Substitutions in a minibinder against a PRC-barrel protein

The target is a PRC-barrel domain-containing protein from Enterococcaceae, or possibly one domain of it.

Target sequence: MKKIDFLSFSNQLVELYSKNIDEYSDESFSLGYIIKDLDSFVLFMSISEVGTLDSIQIRSKKYISKIVKNTEYTKMYDFFVTYTKKNEIFDGFSLKSSINLEEIETIENILSSSLMLKRTVSIITSEDGSILTGKIVLLDANNIVISLLNYESISIDNKESINLNSIICIDIVSVENFLYDKYIEAKSIE

The site spans a helix, strands and loops, and mixes hydrophobic side chains with polar and charged ones. Facing it is a helical minibinder of 64 residues.

Starting binder sequence: KTRAELYAEFLKNITPERKEKRAELARAIAKHFGGGEAYAEGMYELLMYRVFMQEARKVRKAEQ

Predicted structure:
């Protein structure tokens, strides 16, 4: 694959395709905006099926197979996003208020802030294509240690270590994880 | 086996009690956010699939 100029896609809705990593992964794309080039990663704003903000994520450049723009699909979603923004429902869960995009300059910045703010993140790893959701509890130069959300109990339990080089994508903030956080918070007050 | 086939086996083998716990949780989340029946069903399907993914991963790692 030729070197991609990620900044040439700035302020455009794109289809971002991931490399096939095992037999459990189908080729698919994420709809969204490339916000920043973070060297080995890009900062990406993912758009839902109804033209609303779904997540703010970092995506590993080495696991991106291609980026496509100006399709009939992206044109339709440009309309949806314009509509949802005009009607003030684009970011209905206020995800953008929980993260300062302008202060993100490096991967270390956003991972360290996520640890400090105890964000619930979702990490997709190339090792087995699985999604590991939970809270970052330790960072070092090569690894992230995450305390995992148990989806059956909706509680935090086992820890796992993830090598930074195996990361395909991290949802730093997302609607799904916001919901889990709010539900856990509500139950702890009751 | 494909992921779809493994999920079908999971759904076949999961106990009615575990299913009902997921359904109760999905309804509680939907109620908390003011969502209706379609929202609760979507949450149920998501939670079931997420549980499957976690169990499938644990089994795979234990076989290594």
């Amino acid at each position: 694959m030729k070197k991609i100029d990620f900044l040439s896609f700035s302020n455009q809705l794109v289809e971002l395709y991931s490399k096939n990593i095992d037999e459990y992964s189908d080729e698919s794309f994420s709809l969204g905006y490339i916000i920043k080039d973070l060297d080995s990663f890009v900062l990406f704003m993912s758009i839902s099926e109804v033209g609303t903000l779904d997540s703010i994520q970092i995506r590993s450049k080495k696991y991106i197979s291609k980026i496509v723009k100006n399709t009939e699909y992206t044109k339709m979603y440009d309309f949806f996003v314009t509509y949802t923004k005009k009607n003030e429902i684009f970011d209905g869960f206020s995800l953008k208020s929980s993260i300062n995009l302008e202060e993100i300059e490096t991967i270390e910045n956003i991972l360290s802030s996520s640890l400090m703010l105890k964000r619930t993140v979702s990490i997709i790893t190339s090792e087995d294509g699985s999604i590991l959701t939970g809270k970052i509890v330790l960072l070092d130069a090569n690894n992230i240690v995450i305390s995992l959300l148990n989806y059956e109990s909706i509680s935090i339990d086992n820890k796992e270590s993830i090598n930074l080089n195996s990361i395909i994508c991290i949802d730093i903030v997302s609607v799904e994880n916001f919901l889990y956080d709010k539900y856990i918070e509500a139950k702890s007050i009751e | 086996k494909t992921r779809a086939e493994l999920y079908a086996e999971f759904l076949k083998n999961i106990t009615p009690e575990r299913k009902e716990k997921r359904a109760e949780l999905a309804r509680a989340i939907a109620k908390h956010f003011g969502g209706g029946e379609a929202y609760a069903e979507g949450m149920y399907e998501l939670l079931m699939y997420r549980v499957f993914m976690q169990e499938a991963r644990k089994v795979r790692k234990a076989e290594q």

Every structure and outcome here is a computed prediction, not a laboratory measurement. Each variant is made from the parent, the best design so far, and replaces it only by ranking higher. Residues belong to the binder unless marked as the target's.

Problem. Would the variant with Ala28 to Phe and Gln54 to Val be a stronger or a weaker candidate for binding the target?

Solution. Weaker, the prediction suggests. Gln54, on helix 3, hydrogen-bonds to the backbone of target Leu149 and Tyr151, while Ala28, on helix 2, only grazes target Tyr183. The variant cannot be placed reliably. Valine's side chain cannot make those bonds, and phenylalanine may crowd its neighbor, but the two effects cannot be separated.

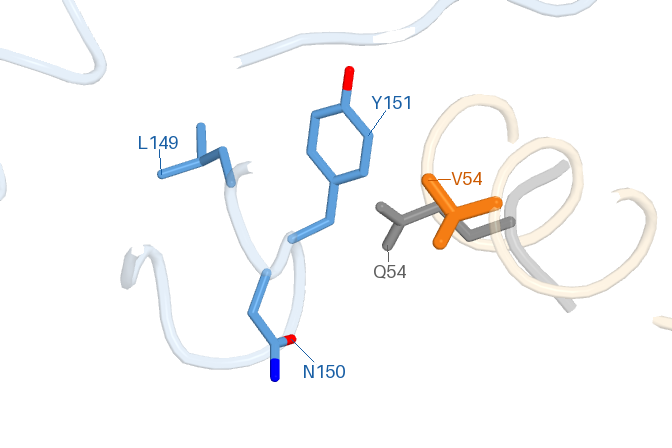
Gln54 to Val, with the old side chain gray, the new one orange, and target Leu149, Asn150 and Tyr151 blue. These views use one predicted model apiece and draw its polar contacts as dashes; some don't hold up in repeat predictions, and the text doesn't count them.

Problem. Does Leu46 to Tyr compromise binding relative to the parent?

Solution. Yes, it is predicted to. Leu46, on helix 3, rests against target Glu176, and with tyrosine no dependable binding arrangement emerges. The rigid ring may be too bulky for this spot.

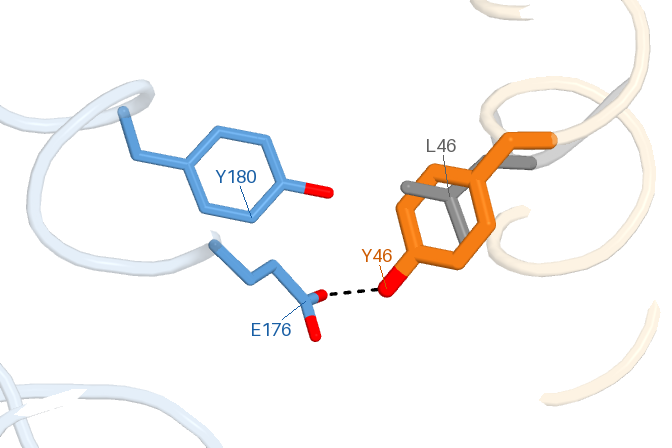
Leu46 to Tyr, beside target Glu176 and Tyr180.

Problem. Is the variant with Arg22 to Ile and Phe33 to Ala a stronger binder than the parent?

Solution. Yes, it is predicted to be far stronger, and it becomes the parent. Both positions lie on helix 2. Arg22 makes a salt bridge and a backbone hydrogen bond with target Glu152, whereas isoleucine keeps only the packing. Phe33 lies against target Leu179 and Lys182, whereas alanine just brushes target Phe93 and Leu179.

The binder also shifts: Ile29 meets target Tyr180, and Arg3 and Arg60 reach target Asp128. Smaller side chains may let the helices settle better, though neither substitution can be credited alone.

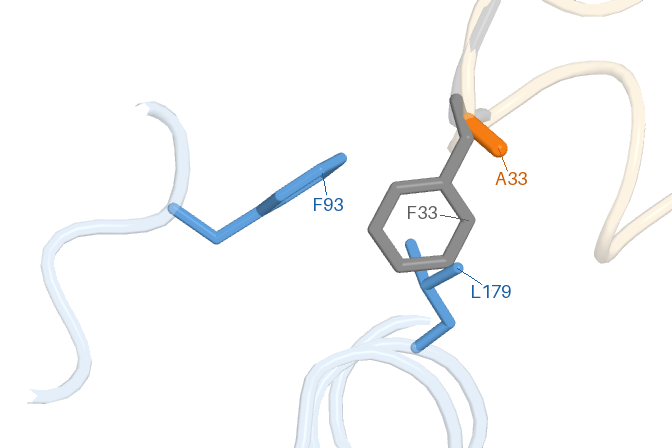
Phe33 to Ala near target Phe93 and Leu179, with the old binder laid onto the new pose.

Problem. Would Ile29 to Leu make a stronger or a weaker candidate?

Solution. Neither; it seems equivalent in the prediction, so Ile29 stays. Both isomers reach from helix 2 to target Leu179 and Tyr180, which suggests that hydrophobic bulk matters more here than branching.

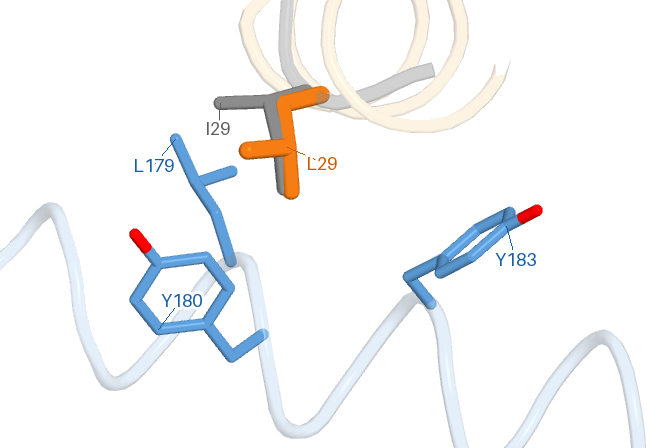
Ile29 to Leu, with target Leu179, Tyr180 and Tyr183.

Problem. Does Ile29 to Ser compromise binding?

Solution. Yes, predicted binding suffers badly, and the variant's placement becomes uncertain. Serine is small and polar, so it probably cannot cover target Leu179 and Tyr180 as isoleucine does. Keeping such surfaces away from water is a major driving force in protein association.

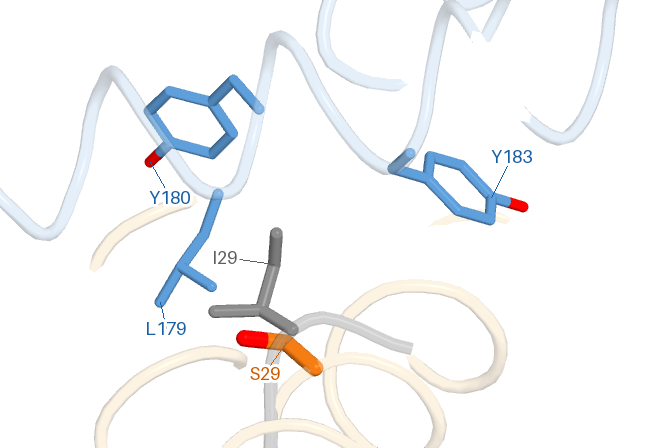
Ile29 to Ser, laid onto the parent's pose, with target Leu179, Tyr180 and Tyr183.

Problem. Is the Arg18 to Pro variant a stronger binder than the parent?

Solution. No, it is computed to be far weaker. Arg18, on helix 2, lies along target Glu152 and forms a salt bridge with it. The variant yields no trustworthy complex. Proline removes the charge and, lacking a backbone amide hydrogen, may also disturb the helix.

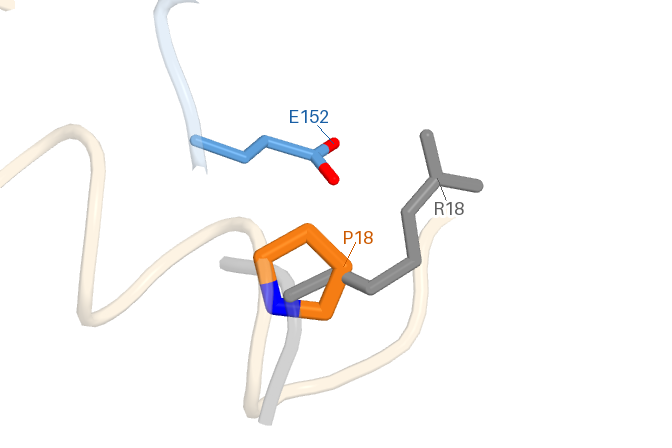
Arg18 to Pro, next to target Glu152.

Problem. Would the variant with Arg50 to Lys and Met53 to Gln be a stronger or a weaker candidate?

Solution. Much weaker, by prediction. On helix 3, lysine preserves Arg50's salt bridge to target Glu176 and its packing against target Tyr151, but loses the hydrogen bond to that tyrosine and the contact with target Ile131. Position 53 only skims the target near its Ser130, before and after. Arginine's broad, flat tip may offer more than charge, although the glutamine could share the blame.

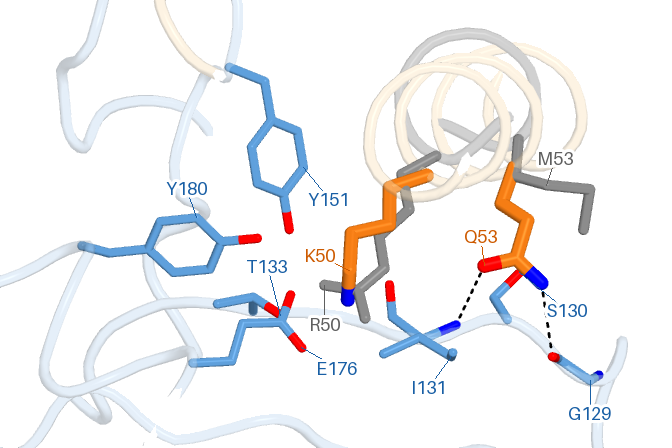
Arg50 to Lys and Met53 to Gln, with target residues including Ser130, Ile131, Tyr151 and Glu176.

Problem. Does Arg18 to Tyr compromise binding relative to the parent?

Solution. Yes, the expected loss is large, and the binder has no well-defined position. Tyrosine suits a helix better than proline does, yet it too cannot form the salt bridge to target Glu152. The missing positive charge is a likely common cause.

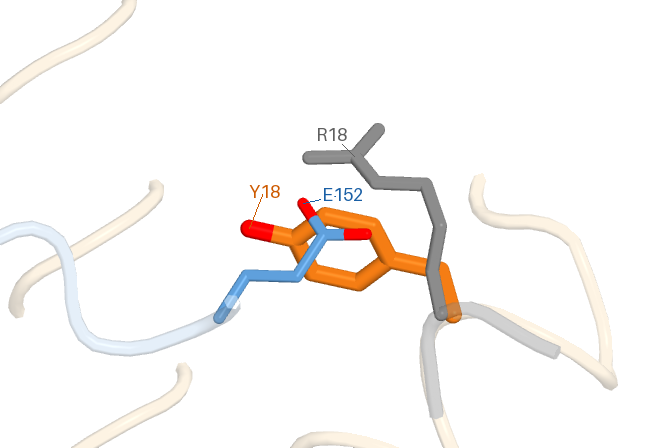
Arg18 to Tyr, next to target Glu152.

Problem. Is the Arg3 to Glu variant a stronger binder than the parent?

Solution. No, far weaker as modelled. Arg3, on helix 1, donates a hydrogen bond to the backbone of target Asp128, while glutamate finds no lasting partner. It cannot donate that bond, and nearby target Asp22 and Asp128 may repel it.

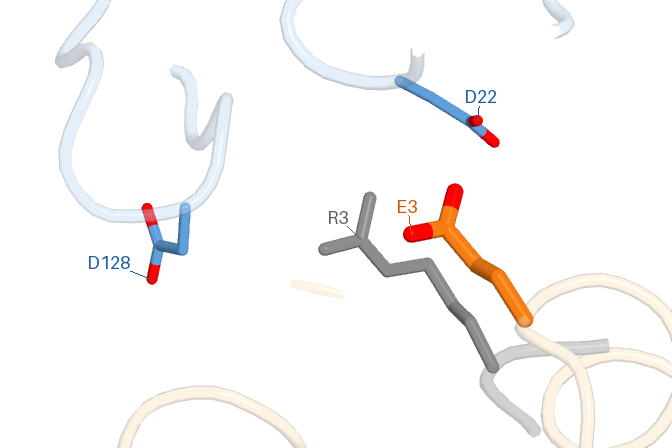
Arg3 to Glu, with target Asp22 and Asp128.

Problem. Would Leu25 to Ile make a stronger or a weaker candidate?

Solution. Stronger, the prediction says, and Ile25 is carried forward. From helix 2, leucine touches target Tyr151, Ile154, Tyr180 and Tyr183. Isoleucine sits against target Ser153, Ile154 and Tyr183, and elsewhere Arg57 gains a hydrogen bond to target Ser130. Branching nearer the backbone may fit this surface better, but the contacts alone do not settle why.

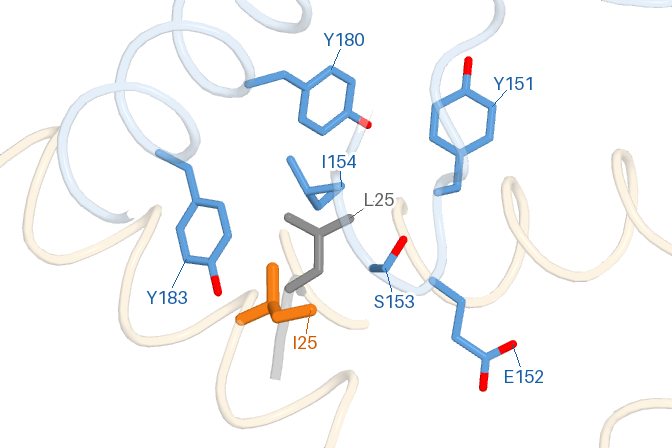
Leu25 to Ile, with target residues including Tyr151, Ser153, Ile154, Tyr180 and Tyr183.

Problem. Does Leu46 to Arg compromise binding?

Solution. Yes, predicted binding falls. Arginine keeps leucine's packing against target Glu176 and even adds a salt bridge, so the contacts do not explain the drop. Perhaps, as with tyrosine, a larger and more polar side chain is hard to accommodate here.

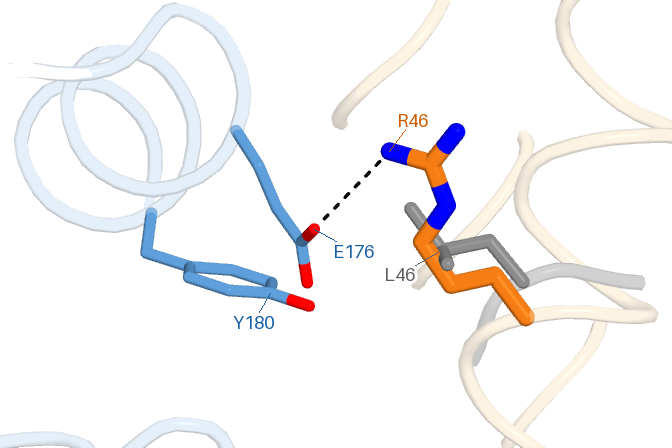
Leu46 to Arg, beside target Glu176 and Tyr180.

Problem. Is the Ala8 to Glu variant a stronger binder than the parent?

Solution. No, it is predicted to be about equivalent, and Ala8 stays. Neither side chain at this helix 1 position engages the target consistently, which is probably why the added charge matters little.

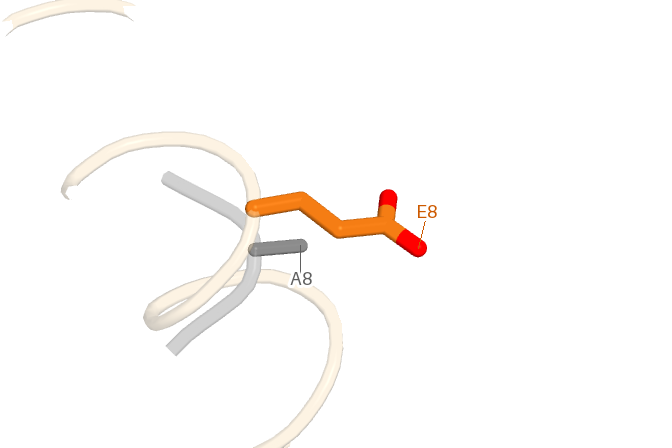
Ala8 to Glu, with no target residue close enough to draw.

Problem. Would the Arg50 to Glu variant be a stronger or a weaker candidate?

Solution. Far weaker in the computation, with no reliable docking. Arg50 leans on target Tyr151 and pairs with target Glu176. Reversing its charge likely turns that attraction into repulsion.

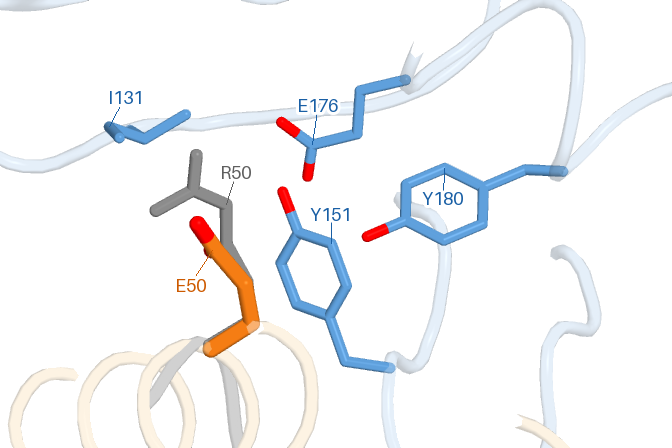
Arg50 to Glu, laid onto the parent's pose, with target Ile131, Tyr151, Glu176 and Tyr180.

Problem. Does His32 to Ile compromise binding relative to the parent?

Solution. No, it is a predicted improvement, and this variant becomes the parent. His32, on helix 2, scarcely reaches target Ala186, whereas isoleucine nestles against target Lys182 and Tyr183. The lysine's hydrocarbon stem and the tyrosine's ring both offer nonpolar surface, so isoleucine plausibly extends the hydrophobic patch.

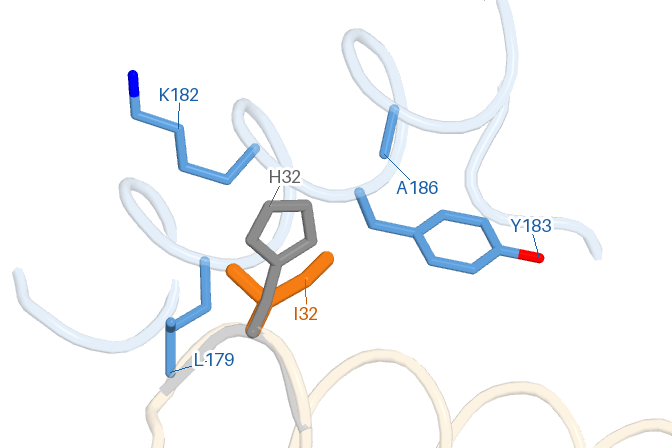
His32 to Ile, with target Leu179, Lys182, Tyr183 and Ala186.

Problem. Is the Val51 to Asp variant a stronger binder than the parent?

Solution. No, it is expected to be far weaker. Val51, on helix 3, fits against target Tyr151 and Glu152, and aspartate holds neither contact. Some contacts appear elsewhere, but Ile22 loses target Glu152, and Ile25 loses target Ser153 and Ile154. A negative charge beside the target's glutamate probably unsettles the packing around this loop.

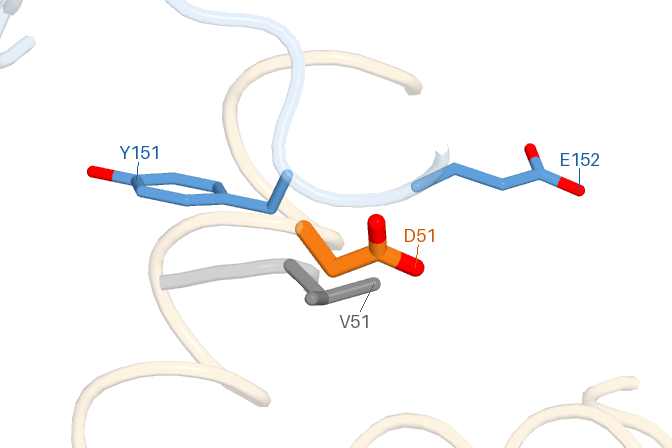
Val51 to Asp, with target Tyr151 and Glu152.

Problem. Would Glu24 to Lys make a stronger or a weaker candidate?

Solution. Neither; the predictions roughly match, so Glu24 stays. Although it lies on helix 2, this position makes no persistent target contact with either charge, and presumably faces solvent.

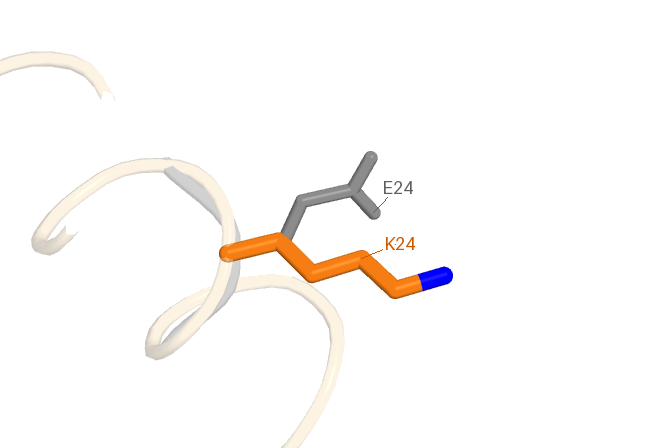
Glu24 to Lys, with no target residue near enough to show.

Problem. Does Ile29 to Trp compromise binding?

Solution. Yes, severely, according to the prediction. Tryptophan retains isoleucine's contacts with target Leu179, Tyr180 and Tyr183 and adds target Glu176, while Lys58 gains a salt bridge to target Asp157. However, Ile22, Ile25 and Leu47 part from target Glu152, Ser153 and Tyr180, respectively. The large ring may act as a wedge, making its own contacts at its neighbors' expense.

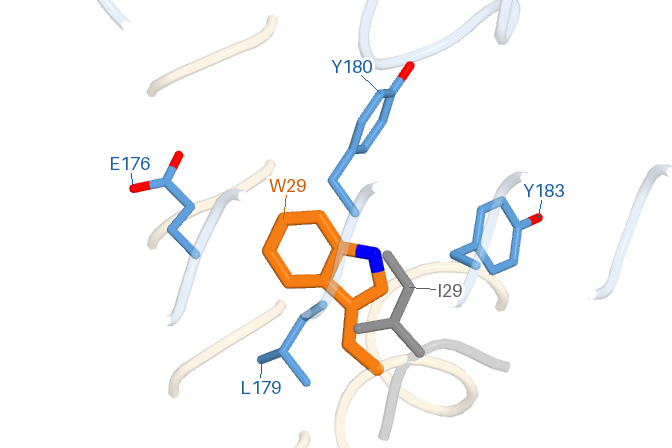
Ile29 to Trp, with target Glu176, Leu179, Tyr180 and Tyr183.

The best design overall carries Arg22 to Ile, Leu25 to Ile, His32 to Ile and Phe33 to Ala. It ranks far above the start, and its interface is predicted with confidence.

Final binder sequence: KTRAELYAEFLKNITPERKEKIAEIARAIAKIAGGGEAYAEGMYELLMYRVFMQEARKVRKAEQ

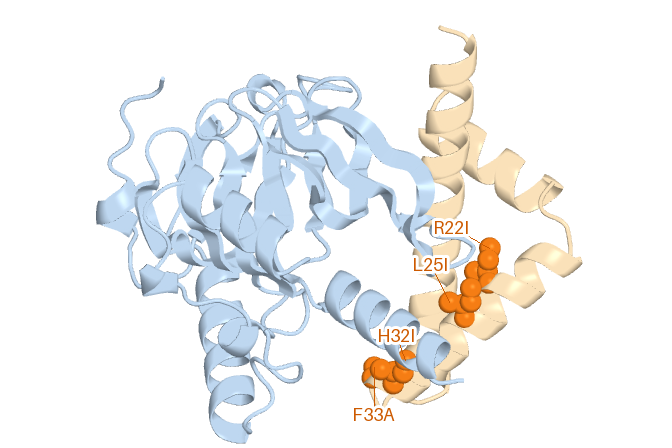
The whole final complex, with the target pale blue, the binder pale orange, and side chains that differ from the start as orange spheres.

What, then, does this target want from a binder? Along helix 2, the predictions favor medium-sized hydrophobic side chains: isoleucine at 25 and 32, and isoleucine or leucine at 29, together covering target Ile154, Leu179, Tyr180, Lys182 and Tyr183. Ile22 and Ala33 are favored as a pair. On helix 3, the modest nonpolar side chains of Leu46 and Val51 outrank the alternatives tried.

Around that patch, the predictions favor arginine facing the target's acids: Arg3 near target Asp22 and Asp128, Arg18 at target Glu152, and Arg50 at target Glu176. Gln54, with its hydrogen bonds to the target backbone, also looks worth keeping, though it is never varied alone. They disfavor acidic residues at 3, 50 and 51, proline or tyrosine at 18, tyrosine or arginine at 46, and a small polar or very bulky side chain at 29.